# Serial substitutions in a nanobody against a Pelagomonadales ubiquinone biosynthesis protein

The target is the ubiquinone biosynthesis protein from Pelagomonadales.

Target sequence: MRTTLCAAFASIAAALRTTHRRALLLSPASLYPLAVRAEPLPSGRKELYALVADARRQLDPVPGLLEARKWDSVRAILITPPLSDCWGKNARPLLRDFAAALGDSGGDELAALEAREDAMSHLRYLDMAVYNNVFSPAGGDAAVSASKDLVRQYVELPAQELAASTKALDILVDLGKVK

Starting nanobody, numbered sequentially along the chain: EVQLVESGGGLVQPGGSLRLSCAASGRTDFIYITAWFRQAPGQEREFVAGIDWMGINTLYADSVRGRFTNSRDNSKNTLYLQMNSLRAEDTAVYYCAALDWPKGLPHLSEEDVDYWGQGTLVTVSS

Modelled complex:
């Protein structure tokens, strides 16, 4: 017996306000890049720093997208390299290699490794929080009037994880500027 | 690899209660969904209860709604199934299941499961 459980119903119930296109855009398979094989990372500190700076800039539109509840757009950003290399399951070792390059050139490798752990953890939790909002029966404006758990799910948790992710990547960028 | 280890099965009288545990270990960082399935003798394995990683969205098969409660303790990577008001038809091997990133969440069917536990037997009998 195949249990057809209600993540679809949850999306449908939540979609009263968002019916126009979001259910079709919620297919998880269509959100992921089709890249079969990632390019090797550069080995130089300057080139690695550029990728870290690019990853940080990928977060620039995310506050507005969270406010607009464009969950699929946020997930699309999070799974796109180089940002996805900071946290993803199949990530290239961008932040580890960057930290090592800092250490080899007199920079603060330990601080970079600490910020790496923070970035990895909070980017992952940001993706999980946004993922839950895609499939929650309480998605959309109706959820804001519901329970404390739903307000936390839609409003507080993604914002908290974005702030922590941004802080961690800002630390990494700042470390890359120091000789 | 993820490993799932169930415990807590046993023999119980109708109307009784049991709590099943499933300890997860290995690369659990990307497990987005965990669930319980069960298989009675001669039957296909069926979904019982599911829960997302945050412990907010829970789903139950109609046959167990109101009697079973699925929950998580993320500090211990442990999934629980509290089974109350047990009936003879709840007799089955209960399996812990996990779905890995980047899976979607419209369905929790056995074909979508990435990792299975070994199962724990629950027998409800007088």
């Amino acid at each position: 017996m195949r249990t057809t459980l209600c993540a679809a119903f949850a999306s449908i119930a939540a979609a009263l306000r968002t019916t126009h296109r979001r259910a079709l855009l919620l297919s998880p398979a269509s959100l992921y890049p089709l890249a079969v094989r990632a390019e090797p990372l550069p080995s130089g500190r300057k080139e690695l720093y550029a990728l870290v700076a690019d990853a940080r800039r990928q977060l620039d539109p995310v506050p507005g997208l969270l406010e607009a509840r464009k969950w699929d757009s946020v997930r699309a950003i999070l799974i796109t390299p180089p940002l996805s290399d900071c946290w993803g399951k199949n990530a290239r070792p961008l932040l580890r290699d960057f930290a090592a390059a800092l250490g080899d050139s007199g920079g603060d490798e330990l601080a970079a490794l600490e910020a790496r752990e923070d970035a990895m953890s909070h980017l992952r939790y940001l993706d999980m929080a946004v993922y839950n909002n895609v499939f929650s029966p309480a998605g959309g404006d109706a959820a804001v009037s519901a329970s404390k758990d739903l307000v936390r799910q839609y409003v507080e948790l993604p914002a908290q994880e974005l702030a922590a992710s941004t802080k961690a990547l800002d630390i990494l960028v700042d470390l890359g500027k120091v000789k | 690899e993820v490993q799932l280890v169930e415990s807590g099965g046993g023999l119980v009288q109708p109307g009784g209660s049991l709590r099943l545990s499933c300890a997860a270990s290995g690369r659990t960082d990307f497990i987005y969904i965990t669930a319980w399935f069960r298989q009675a003798p001669g039957q296909e394995r069926e979904f019982v209860a599911g829960i997302d990683w945050m412990g907010i969205n829970t789903l139950y098969a109609d046959s167990v709604r109101g009697r079973f409660t699925n929950s998580r303790d993320n500090s211990k990577n442990t999934l629980y199934l509290q089974m109350n008001s047990l009936r003879a038809e709840d007799t089955a091997v209960y399996y812990c299941a996990a779905l890995d990133w980047p899976k979607g969440l419209p369905h929790l069917s056995e074909e979508d499961v990435d990792y299975w536990g070994q199962g724990t037997l629950v027998t409800v009998s007088s």

All structures and binding outcomes below are estimates from computed models, and none has been tested by experiment.

**Round 1.** For p.Trp53Tyr, binding to the target is predicted to be steady, and the starting design remains the incumbent. Residue 53 lies in CDR2, where Trp53 packs against the target's helical residue Met128. Tyr53 keeps that contact. A plausible reading is that either aromatic ring offers Met128 enough nonpolar surface, so the smaller one costs little.

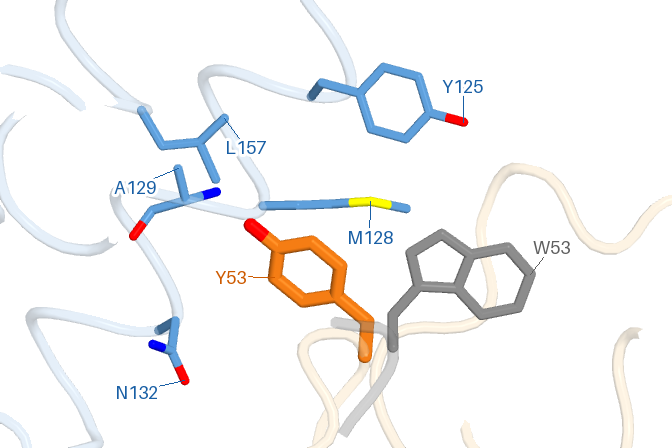
Close-up of p.Trp53Tyr with target residues Tyr125, Met128 and Asn132; the old side chain is gray, the new one orange and the target blue. Dashes in these pictures mark polar contacts in a single prediction; the description keeps to bonds found in a majority of the models.

**Round 2.** Swapping in p.Asp100Arg + p.Pro102Ser is predicted to leave the binder a weaker binder of the target, so the incumbent stays. Both residues are in CDR3. In the incumbent, Asp100 forms a salt bridge with the target's Lys89, while Pro102 has no steady contact. The variant's pose is too uncertain for its contacts to be read. Arg100 would set positive charge against positive charge at Lys89, which may contribute, but the pair does not separate this from the loss of Pro102.

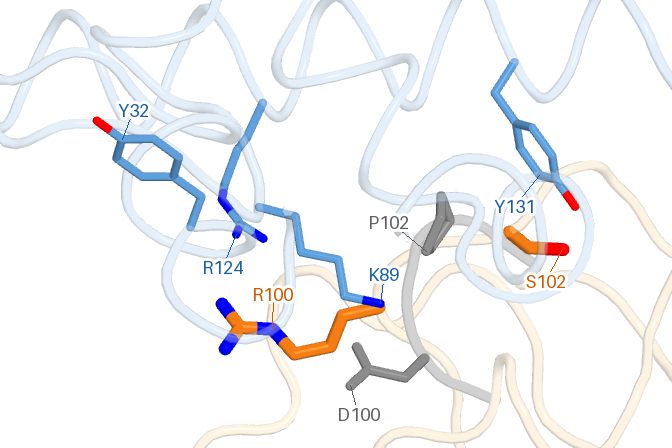
Close-up of p.Asp100Arg + p.Pro102Ser with target residues Lys89, Arg124 and Tyr131.

**Round 3.** In our computational screen, p.Lys103Thr was predicted to strengthen binding, and the variant becomes the incumbent. Lys103, in CDR3, only grazes the target's Tyr131, and Thr103 makes an equally slight contact with Arg75. The direct contacts of residue 103 therefore do not explain the gain. The modeled pose also shifts: the binder's Trp53 now packs on Tyr125 of the target, and Pro102 on Tyr131. The improvement may come through these neighbors.

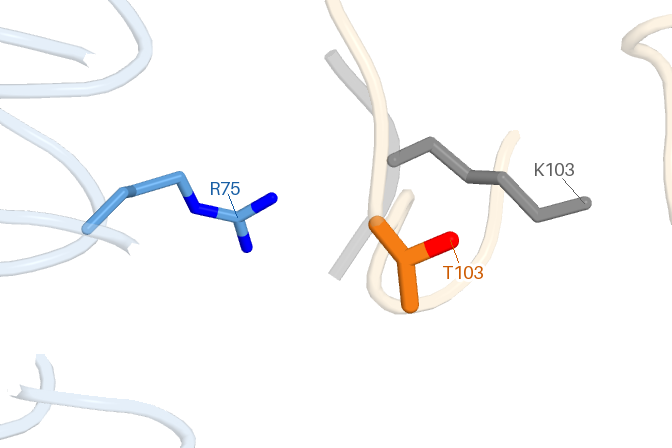
Close-up of p.Lys103Thr with target residue Arg75, the old binder laid onto the new pose.

**Round 4.** For p.Trp53Tyr + p.Met54Leu, predicted binding to the target is higher, and the double variant becomes the incumbent. Both positions are in CDR2. Tyr53 keeps the packing of Trp53 on the target's Tyr125 and Met128. Met54 packs on Leu157, whereas Leu54 touches Leu157 and Asn132 only lightly. The pose shifts, and the side chain of the binder's Asn57 gains a hydrogen bond to the backbone of target Asn132. That added polar contact may help, but the two substitutions cannot be credited separately.

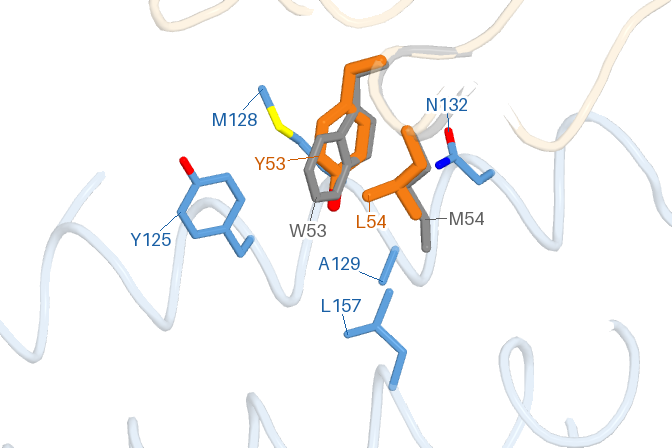
Close-up of p.Trp53Tyr + p.Met54Leu with target residues Tyr125, Met128, Asn132 and Leu157, the old binder laid onto the new pose.

**Round 5.** Swapping in p.Asp52Gly is predicted to leave the binder a stronger binder of the target, and the variant becomes the incumbent. Asp52, in CDR2, hydrogen-bonds to and packs on the target's Asn132. Gly52 gives up nearly all of this, while the binder's Asn57 now packs on the same asparagine. A lost hydrogen bond alongside a predicted gain suggests that the acid's charge was costly to hold at the interface, although the contacts do not prove it.

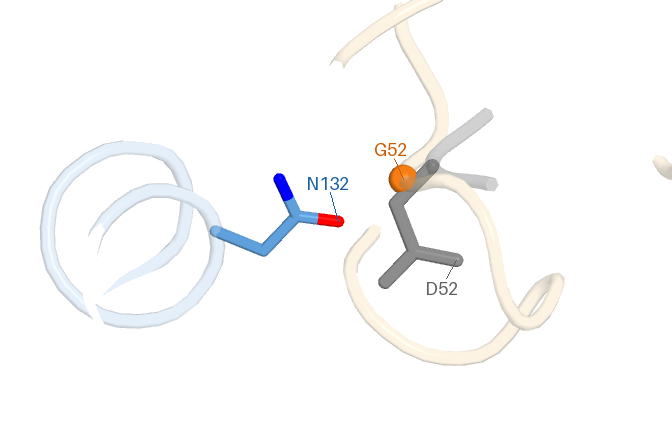
Close-up of p.Asp52Gly with target residue Asn132.

**Round 6.** In our computational screen, p.Gly50Met was predicted to weaken binding, and the incumbent stays. Gly50 sits in CDR2 and just brushes the target's Phe135. Met50, although larger and nonpolar, finds no steady contact of its own, and the pose shifts. The likeliest reading is one of size: the long side chain may displace its surroundings without gaining a surface to rest on.

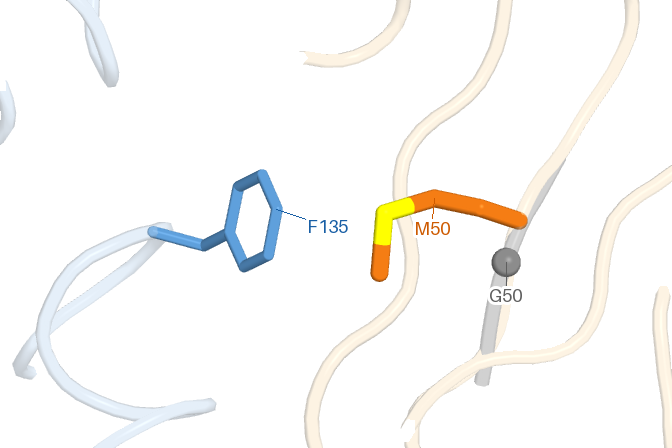
Close-up of p.Gly50Met with target residue Phe135.

**Round 7.** For p.Phe30Gly, predicted binding to the target is much lower, and the incumbent stays. Phe30, in CDR1, packs across the target loop Trp87-Gly88-Lys89 and on Arg124. Gly30 retains only faint contact with Arg124 and Met128. The pose shifts as well: binder Asp100 trades its salt bridge with Lys89 for one with Arg124, Asp29 loses its backbone hydrogen bond to Arg124, and Tyr53 no longer packs on Tyr125. The loss of a large aromatic surface probably drives much of the drop.

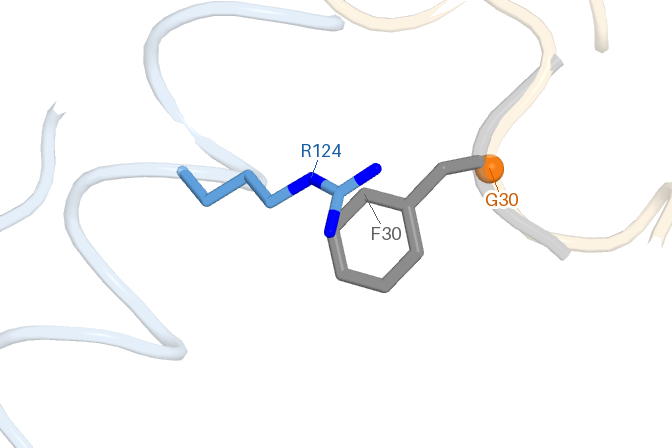
Close-up of p.Phe30Gly with target residue Arg124, the old binder laid onto the new pose.

**Round 8.** Swapping in p.Leu59Phe is predicted to leave the binder an equally good binder of the target, so the incumbent stays. Leu59, at the end of CDR2, packs on the target's Phe135, and Phe59 does the same. Elsewhere the pose rearranges. Binder Phe30 loses its packing on Trp87 and Gly88, while its backbone takes over the hydrogen bond to Arg124 that Asp29 had made. At position 59 itself, either nonpolar side chain appears to suit the aromatic ring of Phe135.

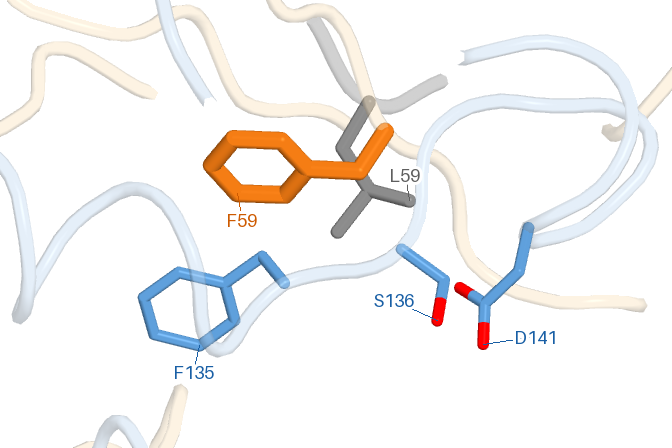
Close-up of p.Leu59Phe with target residues Phe135, Ser136 and Asp141.

**Round 9.** In our computational screen, p.Ile33Pro was predicted to weaken binding severely, and the incumbent stays. Ile33, in CDR1, packs on two aromatic residues of the target, Tyr131 and Phe135. With Pro33 the model no longer settles on a reliable placement, so no replacement contacts can be described. Proline offers less nonpolar bulk than isoleucine, which may be part of the cause.

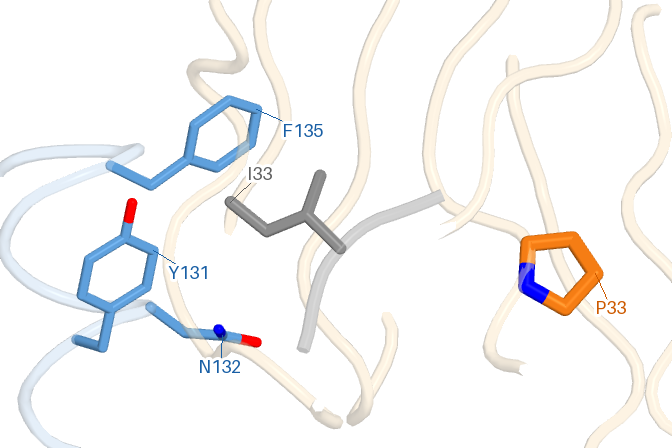
Close-up of p.Ile33Pro with target residues Tyr131, Asn132 and Phe135, the variant laid onto the earlier design's pose.

**Round 10.** For p.Phe30Leu, predicted binding to the target is lower, and the incumbent stays. Leu30 still packs on the target's Arg124 but loses Trp87, Gly88 and Lys89, all of which Phe30 covers. In the shifted pose, binder Trp101 gains packing on Arg124 and Gly104 gains a backbone hydrogen bond to Arg75, while Asp29 loses its bond to Arg124. A nonpolar side chain without the broad aromatic ring seems to be only a partial substitute here.

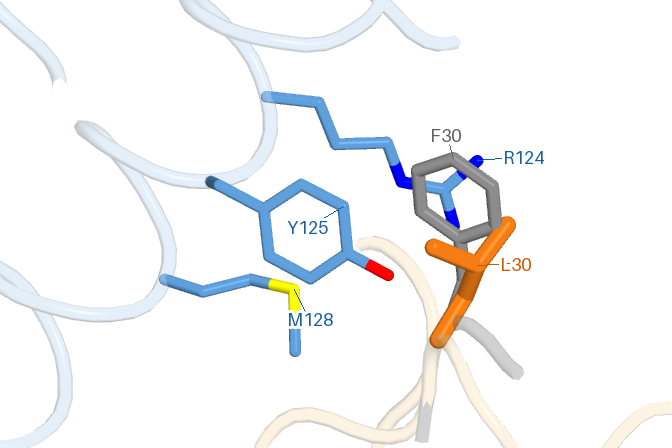
Close-up of p.Phe30Leu with target residues Arg124, Tyr125 and Met128, the old binder laid onto the new pose.

**Round 11.** Swapping in p.Asn57Trp is predicted to leave the binder a weaker binder of the target, so the incumbent stays. Asn57, in CDR2, hydrogen-bonds to the backbone of the target's Asn132 and to Asn133, and packs on Asn132, Phe135 and Ser136. Trp57 keeps only the packing on Phe135 and Ser136. The added aromatic surface apparently does not repay the lost polar contacts.

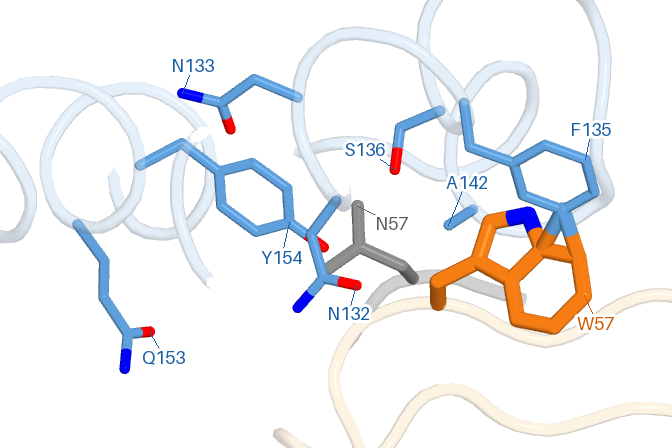
Close-up of p.Asn57Trp with target residues Asn132, Asn133, Phe135, Ser136 and Tyr154.

**Round 12.** In our computational screen, p.Pro102Leu was predicted to weaken binding severely, and the incumbent stays. In the incumbent, Pro102 in CDR3 packs on the target's Tyr131 and makes a backbone hydrogen bond to Arg75. The Leu102 variant has no dependable pose, so the fate of these contacts is unknown. Leucine is also nonpolar, so polarity does not account for the result, and the contacts leave the cause open.

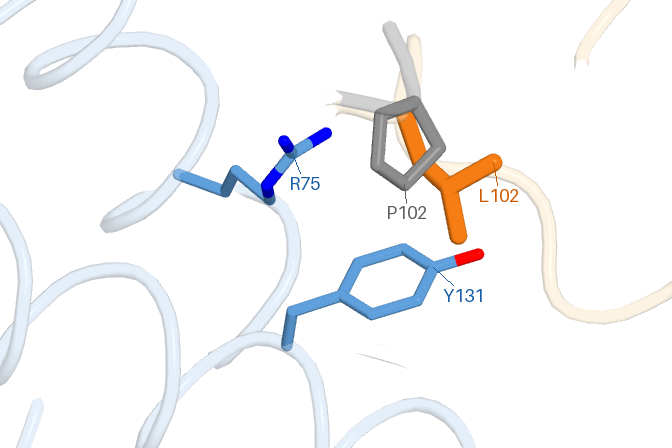
Close-up of p.Pro102Leu with target residues Arg75 and Tyr131.

**Round 13.** For p.Tyr32Asn, predicted binding to the target is lower, and the incumbent stays. Tyr32, in CDR1, hydrogen-bonds to the target's Asp127 and packs on Asp127, Met128 and Tyr131. Asn32 packs only on Met128 and hydrogen-bonds to Asn132 instead. The pose shifts, with binder Phe30 coming away from Trp87 and Gly88. Asparagine is polar but lacks an aromatic ring, which may be why one new hydrogen bond is not enough.

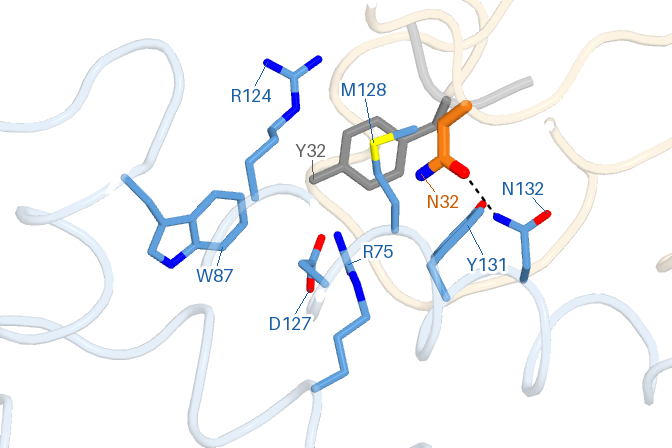
Close-up of p.Tyr32Asn with target residues Asp127, Met128, Tyr131 and Asn132.

**Round 14.** Swapping in p.Ile33Ala is predicted to leave the binder a far weaker binder of the target, so the incumbent stays. Ala33 still packs on the target's Phe135 but no longer on Tyr131. Nearby, binder Gly104 loses its backbone hydrogen bond to Tyr131, while Asn57 gains a hydrogen bond to Gln153. The simplest inference is that alanine is too small to fill the space that isoleucine occupies between the two aromatic residues.

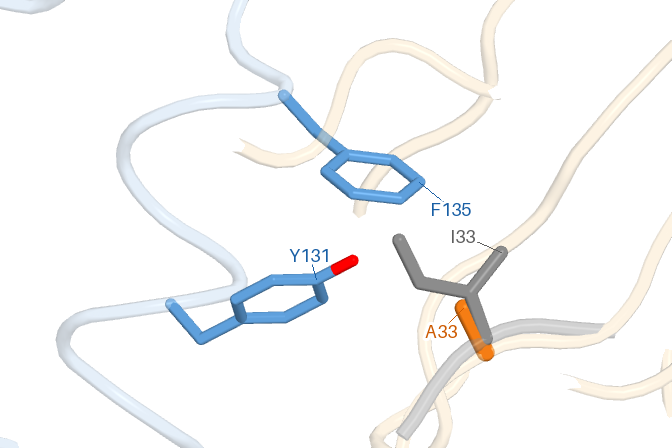
Close-up of p.Ile33Ala with target residues Tyr131 and Phe135, the old binder laid onto the new pose.

**Round 15.** In our computational screen, p.Tyr32Leu was predicted to weaken binding severely, and the incumbent stays. The modeled placement is unreliable, so the contacts of Leu32 cannot be stated. Leucine is nonpolar and has neither the hydroxyl group nor the ring of Tyr32, so it cannot reproduce the side-chain hydrogen bond to the target's Asp127. That loss is a likely contributor.

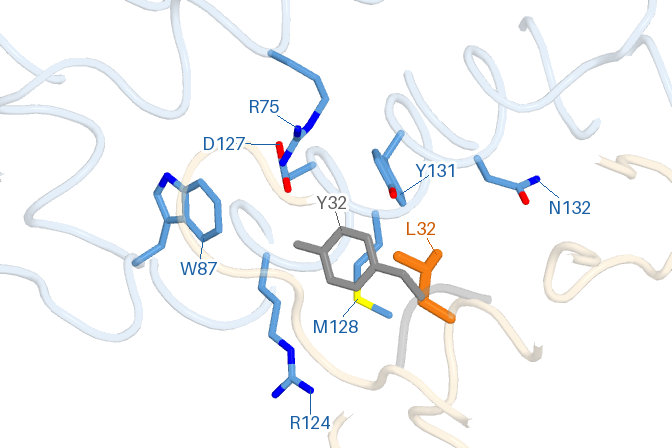
Close-up of p.Tyr32Leu with target residues Asp127, Met128 and Tyr131.

**Round 16.** For p.Leu99Tyr + p.Pro102Phe, predicted binding to the target is much lower, and the incumbent stays. Both residues are in CDR3. Leu99 has no steady target contact, while Pro102 packs on Tyr131 and bonds through its backbone to Arg75. Again the variant yields no trustworthy pose. Position 102 is a reasonable suspect, since p.Pro102Leu alone fares badly, but the share due to Tyr99 remains unknown.

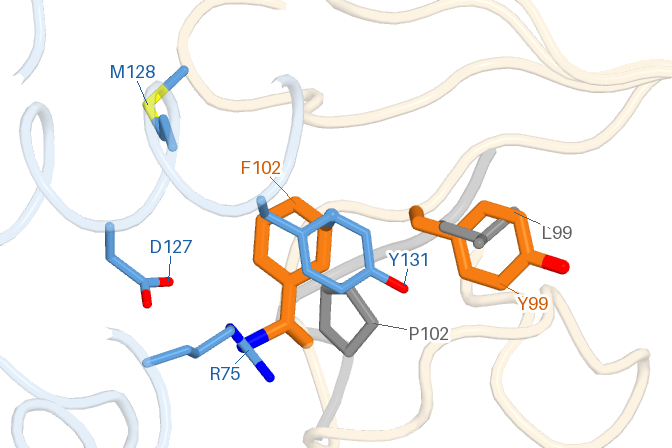
Close-up of p.Leu99Tyr + p.Pro102Phe with target residues Arg75, Asp127, Met128 and Tyr131.

**Round 17.** Swapping in p.Asn57Gln is predicted to leave the binder a stronger binder of the target, and the variant becomes the incumbent. Gln57 keeps the hydrogen bond to the target's Asn133 and the packing on Asn132 and Ser136. It loses the bond to the backbone of Asn132 and the packing on Phe135, but gains packing on Tyr154. Glutamine retains the polar amide on a longer side chain, which may account for the extra reach.

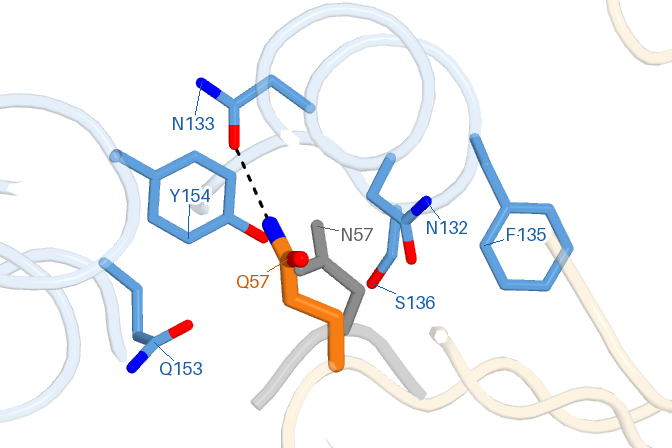
Close-up of p.Asn57Gln with target residues Asn132, Asn133, Phe135, Ser136 and Tyr154.

The best design overall is this last incumbent, which carries p.Asp52Gly + p.Trp53Tyr + p.Met54Leu + p.Asn57Gln + p.Lys103Thr. Its predicted binding is far stronger than that of the starting nanobody.

Final nanobody: EVQLVESGGGLVQPGGSLRLSCAASGRTDFIYITAWFRQAPGQEREFVAGIGYLGIQTLYADSVRGRFTNSRDNSKNTLYLQMNSLRAEDTAVYYCAALDWPTGLPHLSEEDVDYWGQGTLVTVSS

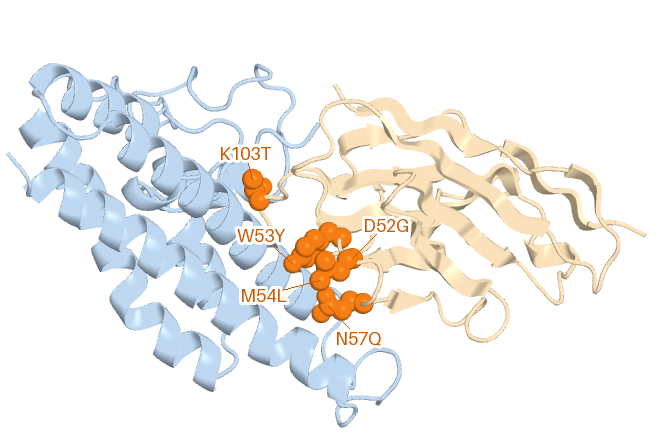
The whole final complex, with the target pale blue, the binder pale orange and the side chains that differ from the start shown as orange spheres.

**What this target wants from a binder.** The predictions favor a CDR1 with three distinct side chains. Position 30 calls for a broad aromatic ring over Trp87, Gly88, Lys89 and Arg124; leucine is a poor substitute and glycine a worse one. Position 32 favors tyrosine, which combines a ring with a hydrogen bond to Asp127; neither asparagine nor leucine replaces it. Position 33 favors the nonpolar bulk of isoleucine against Tyr131 and Phe135, with alanine and proline both far worse.

In CDR2, position 57 favors a polar amide, with glutamine ahead of asparagine and tryptophan behind both. Position 53 accepts tryptophan or tyrosine, and position 59 accepts leucine or phenylalanine. Glycine is preferred to aspartate at 52 and to methionine at 50. Leucine at 54 was tried only alongside Tyr53, so its own value is unsettled.

In CDR3, proline is the safest choice at 102: leucine alone is far worse, and serine and phenylalanine appear only in losing pairs. An acid at 100 suits Lys89, although its reversal to arginine was never tested alone. Threonine is favored over lysine at 103, for reasons the contacts leave unclear. Overall, the models advise against trimming the nonpolar and aromatic core of CDR1, giving up the amide at 57, or adding bulk at 50.